The target is the 2,3-diphosphoglycerate-dependent phosphoglycerate mutase from Pseudomonadota, possibly just one domain of it. The site combines an exposed loop, a neighboring helix face and a bit of strand, offering hydrophobic side chains, backbone groups and a few charges.

Target sequence: MQLIRKPFVFMRHGETALNREQRICGSTDIPLSPLGEKQALAARALLAQDWSLVATSGLLRAQQTARLALPDTRLLIAPGLNERHWGELEGAPLSQLLPYGSTPAGGESWSEFSQRVLRVLNALLEQYSLPLIVAHSGVYRVIRDAITGTPDGPRIENARPMRIDPVGTGTGWDLQLFEKEAVND

Starting 64-residue minibinder: SKPPEELTLEDVLAAIADVFGPGFPIDDEFDVNALAGFMAKRFGEEHRERFRKILLDYYKRLKQ

A model of the two together, with the target as the first chain:
Amino acid sequence: MQLIRKPFVFMRHGETALNREQRICGSTDIPLSPLGEKQALAARALLAQDWSLVATSGLLRAQQTARLALPDTRLLIAPGLNERHWGELEGAPLSQLLPYGSTPAGGESWSEFSQRVLRVLNALLEQYSLPLIVAHSGVYRVIRDAITGTPDGPRIENARPMRIDPVGTGTGWDLQLFEKEAVND
Amino acid sequence: SKPPEELTLEDVLAAIADVFGPGFPIDDEFDVNALAGFMAKRFGEEHRERFRKILLDYYKRLKQ
């Protein structure tokens, strides 16, 4: 399944206690830490514009982030955007992460995870112009894999909006920090 | 397999869950309209109002 070539904005949820402790969150429905709440509030200024759609995963940390960053905006909740289920590795130190192509015991394969995420993203891109997606580091890796051919790379920062644009008529994409259009005096 | 005019409520909910995940909420008419739009993109714009009515009636029964 290929990602539809339309622009969107992606933001990883704010910090959780497990992030701070460098532990795998996965499908564990942990809320934002106090720092995560502050990060989400700081994103409010960055995201202060009209959105045709704001979608979140079904996990509390994603919903809390979006509600704090966009308090007056309706959210579409899409459980298909949930973080990868890491099975028996949930709560384990991040140093114990398996390669993304390996399936954690009791968890999702990379293929299962990637396909459910891409199904949601493509459904939203077919219907909405420049949607804002609030989800998880693993979901960003599915996007990177679809764009570059590998999920590998630096972990995306909490609560930092990224704009994702197709470039030209070919297969290229551009990823950059999101900046809303400035209003002149 | 089924033509769009023969899709039941059960079929519509299953199609939505296949994309958006099981347990997707329908909390208000915003959700009804967004999900009907998804169904129309998949199965044909000429069926949008039928899908919207199916989902709206379902949502109203949940409130009862």
């Amino acid at each position: 399944m290929q990602l539809i070539r339309k622009p969107f904005v992606f933001m990883r949820h704010g910090e959780t206690a497990l992030n701070r402790e460098q532990r795998i969150c996965g499908s564990t429905d942990i809320p934002l830490s106090p720092l995560g709440e502050k990060q989400a509030l700081a994103a409010r200024a960055l995201l202060a514009q009209d959105w045709s759609l704001v979608a979140t995963s079904g996990l509390l940390r994603a919903q809390q982030t979006a509600r704090l960053a966009l308090p007056d905006t309706r959210l579409l909740i899409a459980p298909g955007l949930n973080e990868r289920h890491w099975g028996e590795l949930e709560g384990a130190p991040l140093s114990q992460l398996l390669p993304y192509g390996s399936t954690p015991a009791g968890g999702e394969s990379w293929s299962e995870f990637s396909q459910r995420v891409l199904r949601v993203l493509n459904a939203l891109l077919e219907q909405y112009s420049l949607p804002l997606i609030v989800a998880h580091s693993g979901v960003y890796r599915v996007i990177r894999d679809a764009i570059t051919g590998t999920p590998d790379g630096p972990r995306i920062e909490n609560a930092r909006p990224m704009r994702i644009d197709p470039v030209g008529t070919g297969t290229g994409w551009d990823l950059q920090l999101f900046e809303k259009e400035a209003v002149n005096d | 397999s089924k033509p769009p005019e023969e899709l039941t409520l059960e079929d519509v909910l299953a199609a939505i869950a296949d994309v958006f995940g099981p347990g997707f909420p329908i909390d208000d008419e915003f959700d009804v309209n967004a999900l009907a739009g998804f169904m129309a993109k998949r199965f044909g714009e000429e069926h949008r109002e039928r899908f919207r009515k199916i989902l709206l009636d379902y949502y109203k029964r949940l409130k009862q």

All structures and binding outcomes here are computed predictions, with nothing measured at the bench.

Residues I mention from 53 upward are the target's, and lower numbers are the binder's. Initially, the binder's first helix presents D18 and F20, its connecting loop P25 and D28, and its second helix F30, F38 and K41. Each design is built on and compared with the incumbent, the best so far, and its changes carry forward only if it does better.

## Design 1

In V19->F + F20->L + F24->M + F38->N, the original V19 and F24 only graze the target. F20 touches V120 and L124 and makes a backbone hydrogen bond with G80, while F38 contacts A123 and Q127. The combination badly hurts predicted binding. No reliable pose emerges. Losing three native rings may matter, but no single change can be blamed.

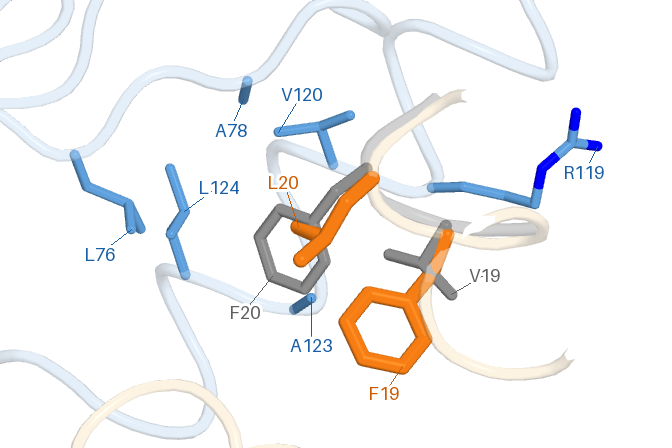
F20->L and V19->F overlaid on the earlier pose, with old side chains gray, new ones orange and target residues, including V120, A123 and L124, blue. Only one of the repeated predictions is pictured each time, with dashes for its possible hydrogen bonds; the text counts only contacts that most of the models share.

## Design 2

P22->I + P25->N replaces two loop prolines, one skimming target P79 and the other resting on I77. As modeled, it appears to impair binding. N25 hydrogen-bonds to the L75 and I77 backbone, but D18 loses its bond to R119. Perhaps the new bonds cannot make up for a floppier loop.

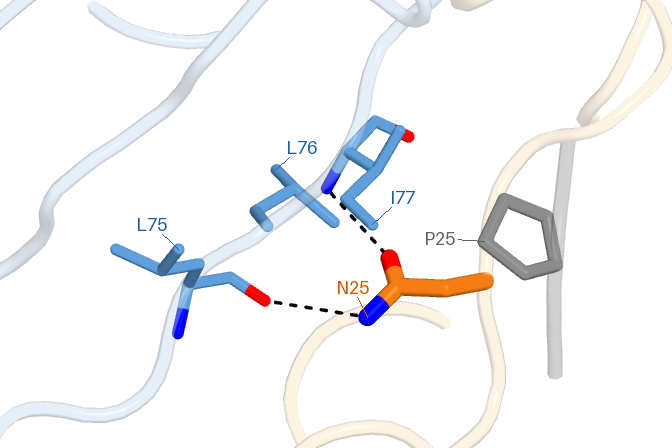
P25->N beside target L75, L76 and I77.

## Design 3

P25->I changes only the proline lying against target I77. Predicted binding is severely impaired, with no dependable placement of the binder. Isoleucine is also hydrophobic, so proline's backbone constraint is probably what counts.

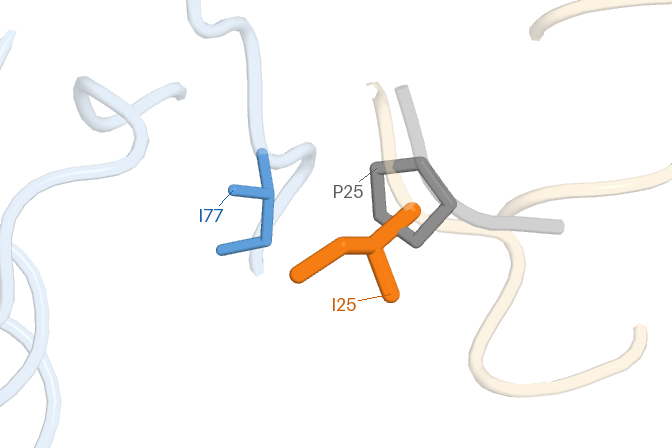
P25->I next to target I77.

## Design 4

Next is D18->E + P22->E + A34->F + K41->R. D18 bonds to target R119, P22 brushes P79, A34 just reaches L76, Q127 and Y128, and K41 leans on E126. Introducing these changes sharply lowers predicted affinity. F34 packs against L76, L124, Q127 and Y128, and R41 forms a salt bridge with E126, but F38 loses A123 and Q127. The new ring may displace its helical neighbor.

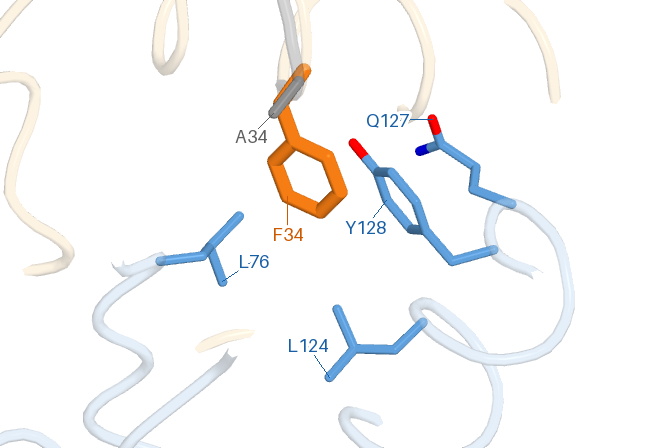
A34->F among target L76, L124, Q127 and Y128.

## Design 5

P22->E alone replaces the proline at the edge of target P79. It neither helps nor hurts computed binding, and the incumbent stays. Glutamate makes equally little contact, suggesting that design 4 suffers from its other changes.

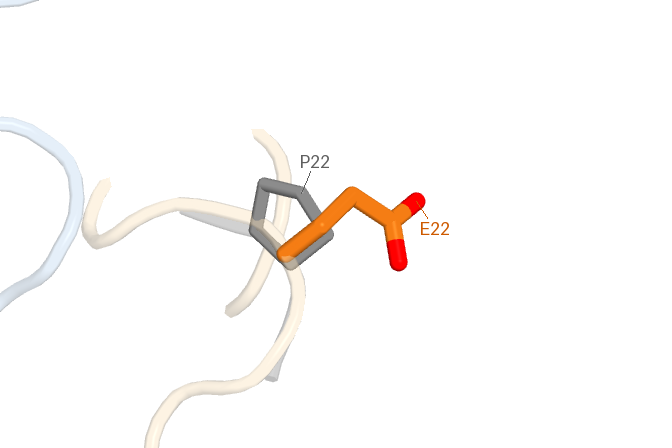
P22->E, with no target residue near enough to draw.

## Design 6

In T8->V + A15->V + D27->K + A34->V, the first three positions have no consistent target contact, and A34 sits loosely by L76, Q127 and Y128. The modeled set appears to enhance binding and becomes the incumbent. K27 hydrogen-bonds to the L75 backbone and lies along I77. V34 packs against L76 and Y128, with a backbone hydrogen bond to Q127. These two are the likeliest contributors, though neither is isolated here.

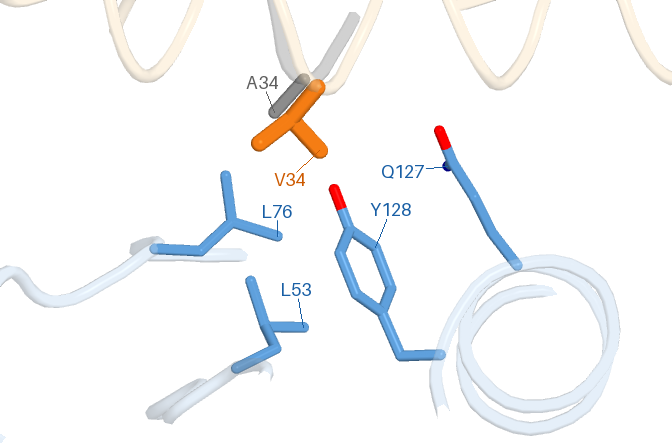
A34->V facing target L53, L76, Q127 and Y128.

## Design 7

F24->Y + D28->E + F30->M + D31->T spans the loop and the start of the second helix. F24 covers target L76 through P79, D28 pairs with R74, F30 touches L53 and R74, and D31 grazes L75 and L76. Expected binding is greatly impaired. The pose is too uncertain for contacts to explain why.

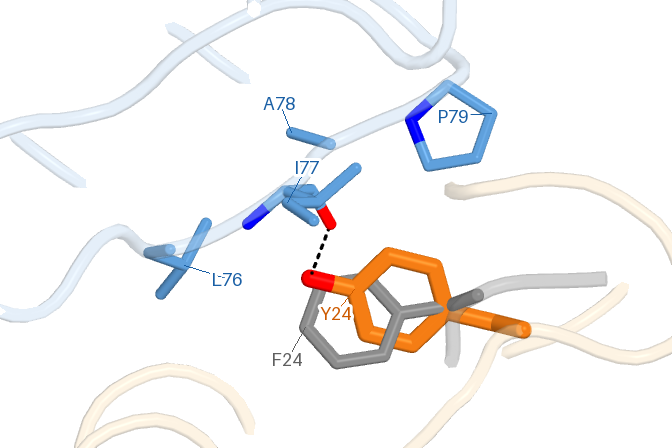
F24->Y alongside target L76 through P79.

## Design 8

D31->E + K41->Q alters both ends of the second helix, where D31 skims target L75 and L76 and K41 rests on E126. Introducing the pair lowers predicted affinity. E31 gains a salt bridge with R74 and Q41 bonds to the E126 backbone, but F20 loses its G80 bond and F24 leaves I77 and P79. The new polar contacts may pull the binder out of position.

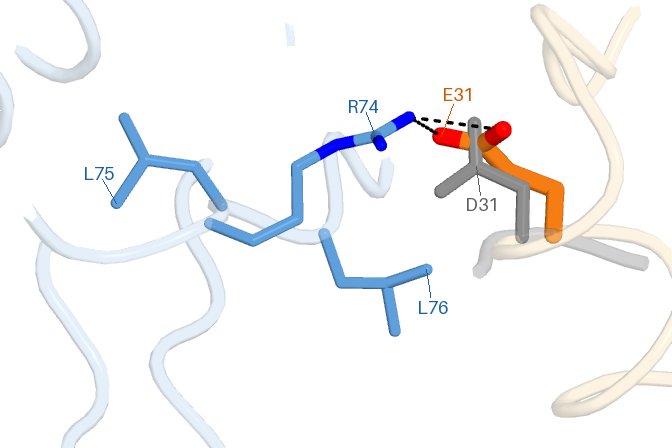
D31->E near target R74, L75 and L76.

## Design 9

V34->E swaps the valine seated against target L76 and Y128. This greatly hurts computed binding. E34 hydrogen-bonds to Y128, but the valine's packing disappears and F30 loses L53. Putting a charge into this hydrophobic patch probably costs more than one hydrogen bond repays.

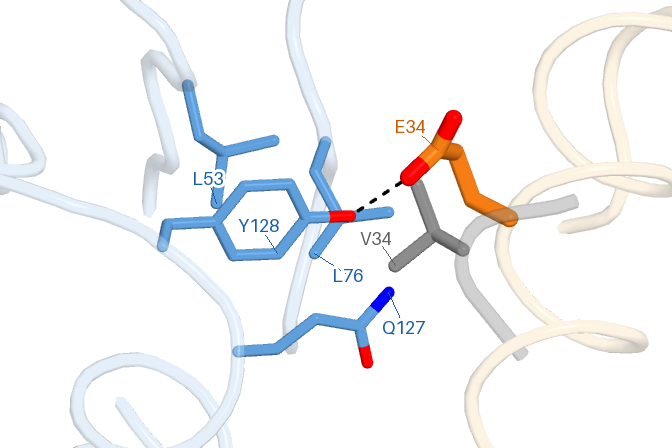
V34->E with target L53, L76, Q127 and Y128.

## Design 10

F20->L + F24->L replaces two rings, the first against target A123 and the second along L76 through P79. In the model this appears to enhance binding, giving a new incumbent. L20 retains the G80 backbone bond, L24 holds I77 and P79, and F38 picks up L124. Leucine may fit the target loop better, although this pair cannot show which change helps.

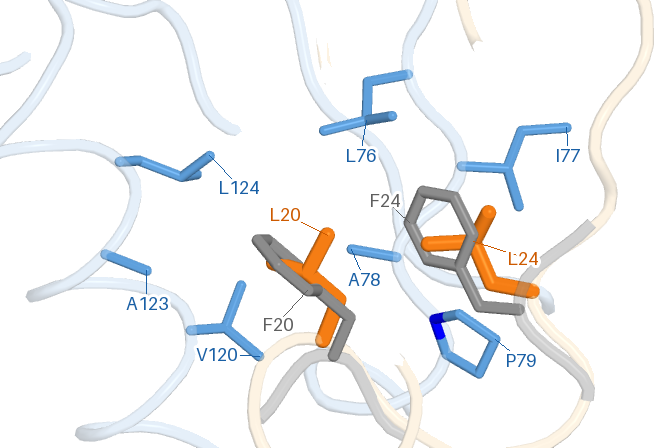
F20->L and F24->L against target L76 through P79, V120, A123 and L124.

## Design 11

D18->F + V19->Q falls in the first helix, where D18 has a backbone hydrogen bond to target R119 and V19 lightly meets R119, V120 and A123. Predicted binding is strongly impaired. F18 keeps the bond and packs against R119, while L24 loses I77. Removing a negative charge near arginine could be responsible, as could placing polar glutamine beside hydrophobic residues.

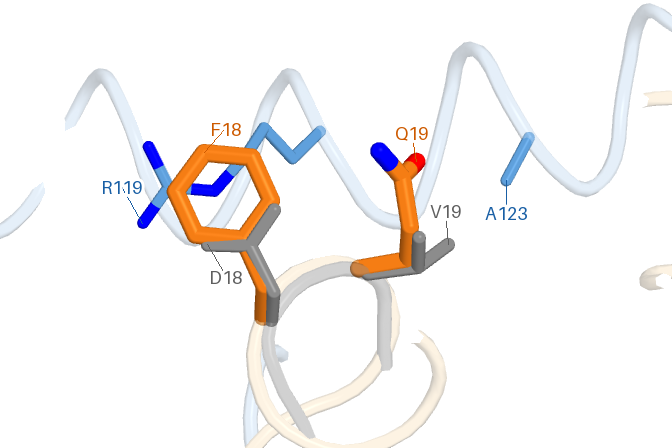
V19->Q and D18->F by target R119 and A123.

## Design 12

D31->I replaces an aspartate in glancing contact with target L75 and L76. Introducing it lowers expected affinity. I31 packs against L76, but K27 gives up L75 and I77 and ends up near the similarly charged R67. That looks like a poor trade.

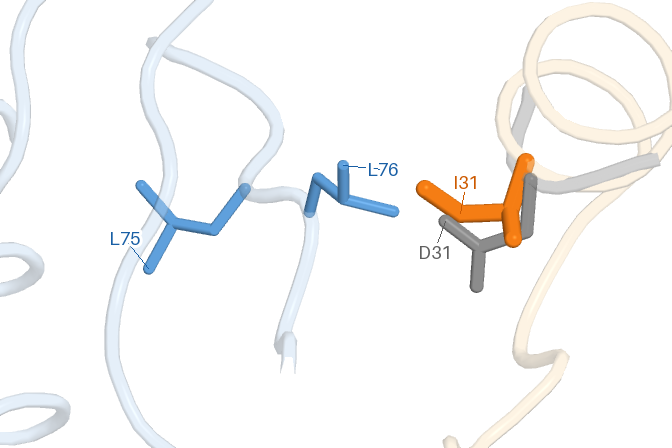
D31->I beside target L75 and L76.

## Design 13

For G21->L + V34->Y + F38->S + K41->Y, the existing packing comes from V34 on target L76 and F38 on A123 and L124, with G21 and K41 at the margins. The set badly hurts predicted binding, leaving no trustworthy pose. Crowding at 34 and lost packing at 38 are plausible causes that cannot be separated.

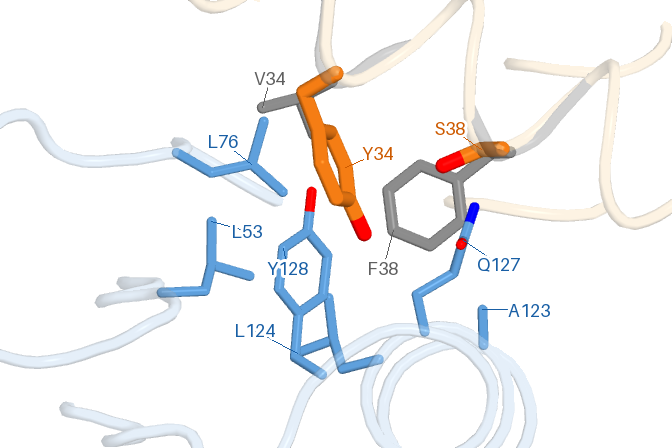
V34->Y and F38->S overlaid on the earlier pose, near target L76, A123, L124 and Y128.

## Design 14

L20->F restores the ring where leucine mainly supplies a backbone bond to target G80. The modeled reversal appears to enhance binding and takes over as incumbent. F20 keeps that bond and adds packing on L76 and A123, while V34 reaches L53. Phenylalanine likely fills this space better, which implies that the gain in design 10 comes from F24->L.

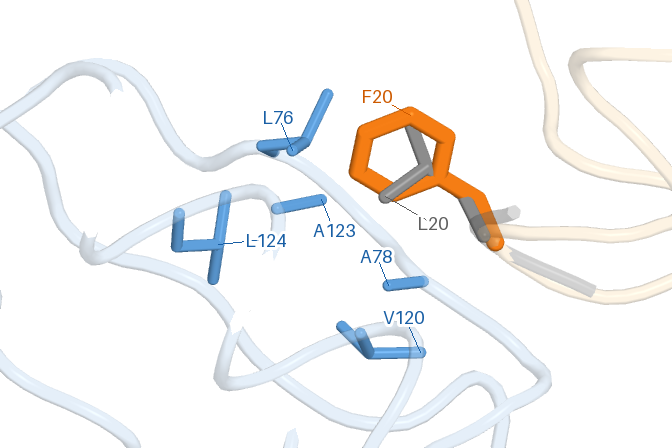
L20->F among target L76, A78, V120, A123 and L124.

## Design 15

F20->L + D31->L changes the ring contacting target L76 and A123 and the aspartate bordering L75 and L76. Computed binding is heavily impaired, and no convincing pose forms. This fits the separate costs of leucine at 20 and a hydrophobic residue at 31.

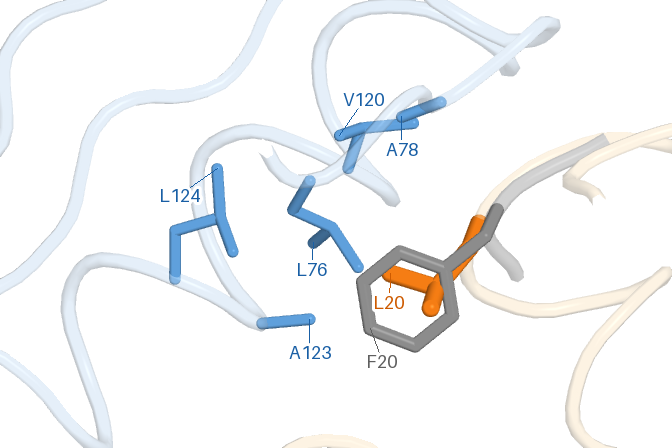
F20->L overlaid on the earlier pose, near target L76, V120 and A123.

## Design 16

In G21->F + P25->Y + D28->E + D31->H, P25 starts on target I77 and D28 pairs with R74, while G21 and D31 make little contact. Introducing all four greatly lowers predicted affinity. Y25 and H31 bond to the target loop's backbone, but the R74 salt bridge goes, as do F20's contacts with L76 and G80. A reshaped binder loop may unseat those anchors.

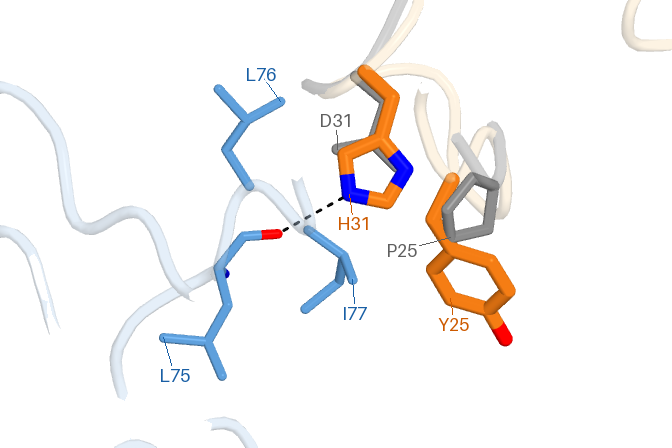
P25->Y and D31->H along target L75, L76 and I77.

## Design 17

K27->V replaces the loop lysine that bonds to the target's L75 backbone and lies across I77. It hurts predicted binding. V27 makes no lasting contact, probably because it lacks lysine's reach and side-chain hydrogen-bond donor.

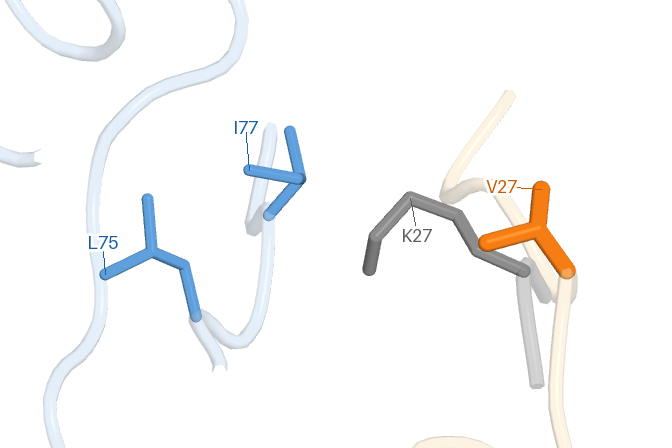
K27->V near target L75 and I77.

## Design 18

L24->S + V34->W changes the leucine on target I77 and P79 and the valine against L53, L76 and Y128. As modeled, it appears to impair binding severely, with no reliable pose. Serine may be too small and polar, tryptophan too bulky, or both.

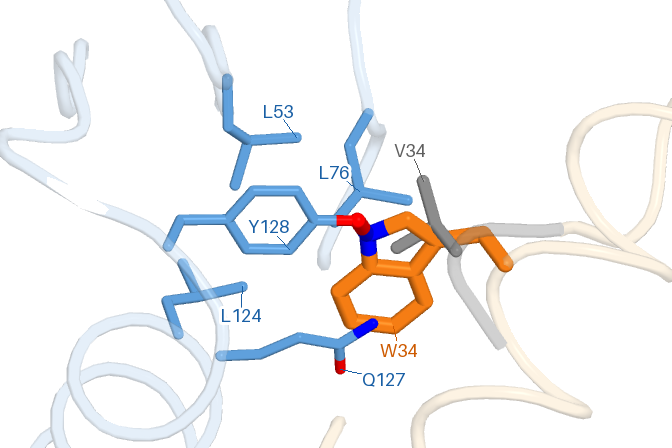
V34->W with target L53, L76, L124, Q127 and Y128.

## What this target wants

The best overall is design 14, predicted to bind far better than the start. It carries T8->V + A15->V + F24->L + D27->K + A34->V, although the first two show no steady target contact and may be passengers.

Final sequence: SKPPEELVLEDVLAVIADVFGPGLPIKDEFDVNVLAGFMAKRFGEEHRERFRKILLDYYKRLKQ

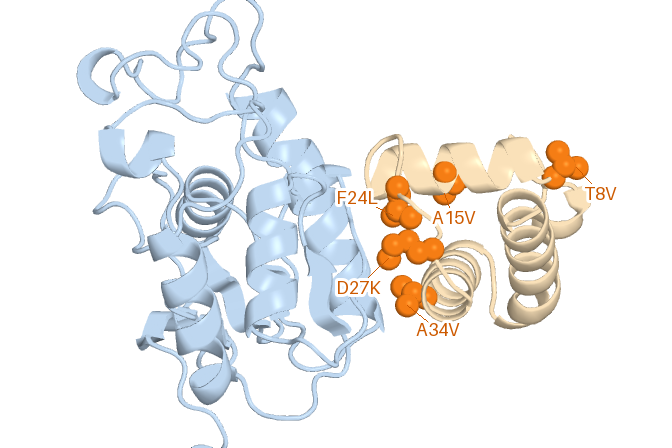
The final complex, with the target pale blue, the binder pale orange and side chains that differ from the start as orange spheres.

The predictions favor hydrophobic residues of closely matched size: phenylalanine at binder position 20 against target L76 and A123, leucine at 24 on I77 and P79, and compact valine at 34 against L53, L76 and Y128. F30 and F38 flank these, though neither is changed alone. The favored loop keeps proline at 25, lysine at 27 reaching the L75 backbone, and aspartate at 28 pairing with R74. Backbone hydrogen bonds to target G80, R119 and Q127 complete the interface, and binder position 22 tolerates glutamate.

They argue against replacing P25, putting a negative charge at 34 or making 31 hydrophobic. Large aromatics at 34 also look unfavorable, though they appear only alongside other changes. Weigh any new contact against what it displaces, since several designs add hydrogen bonds or salt bridges and still lose predicted affinity.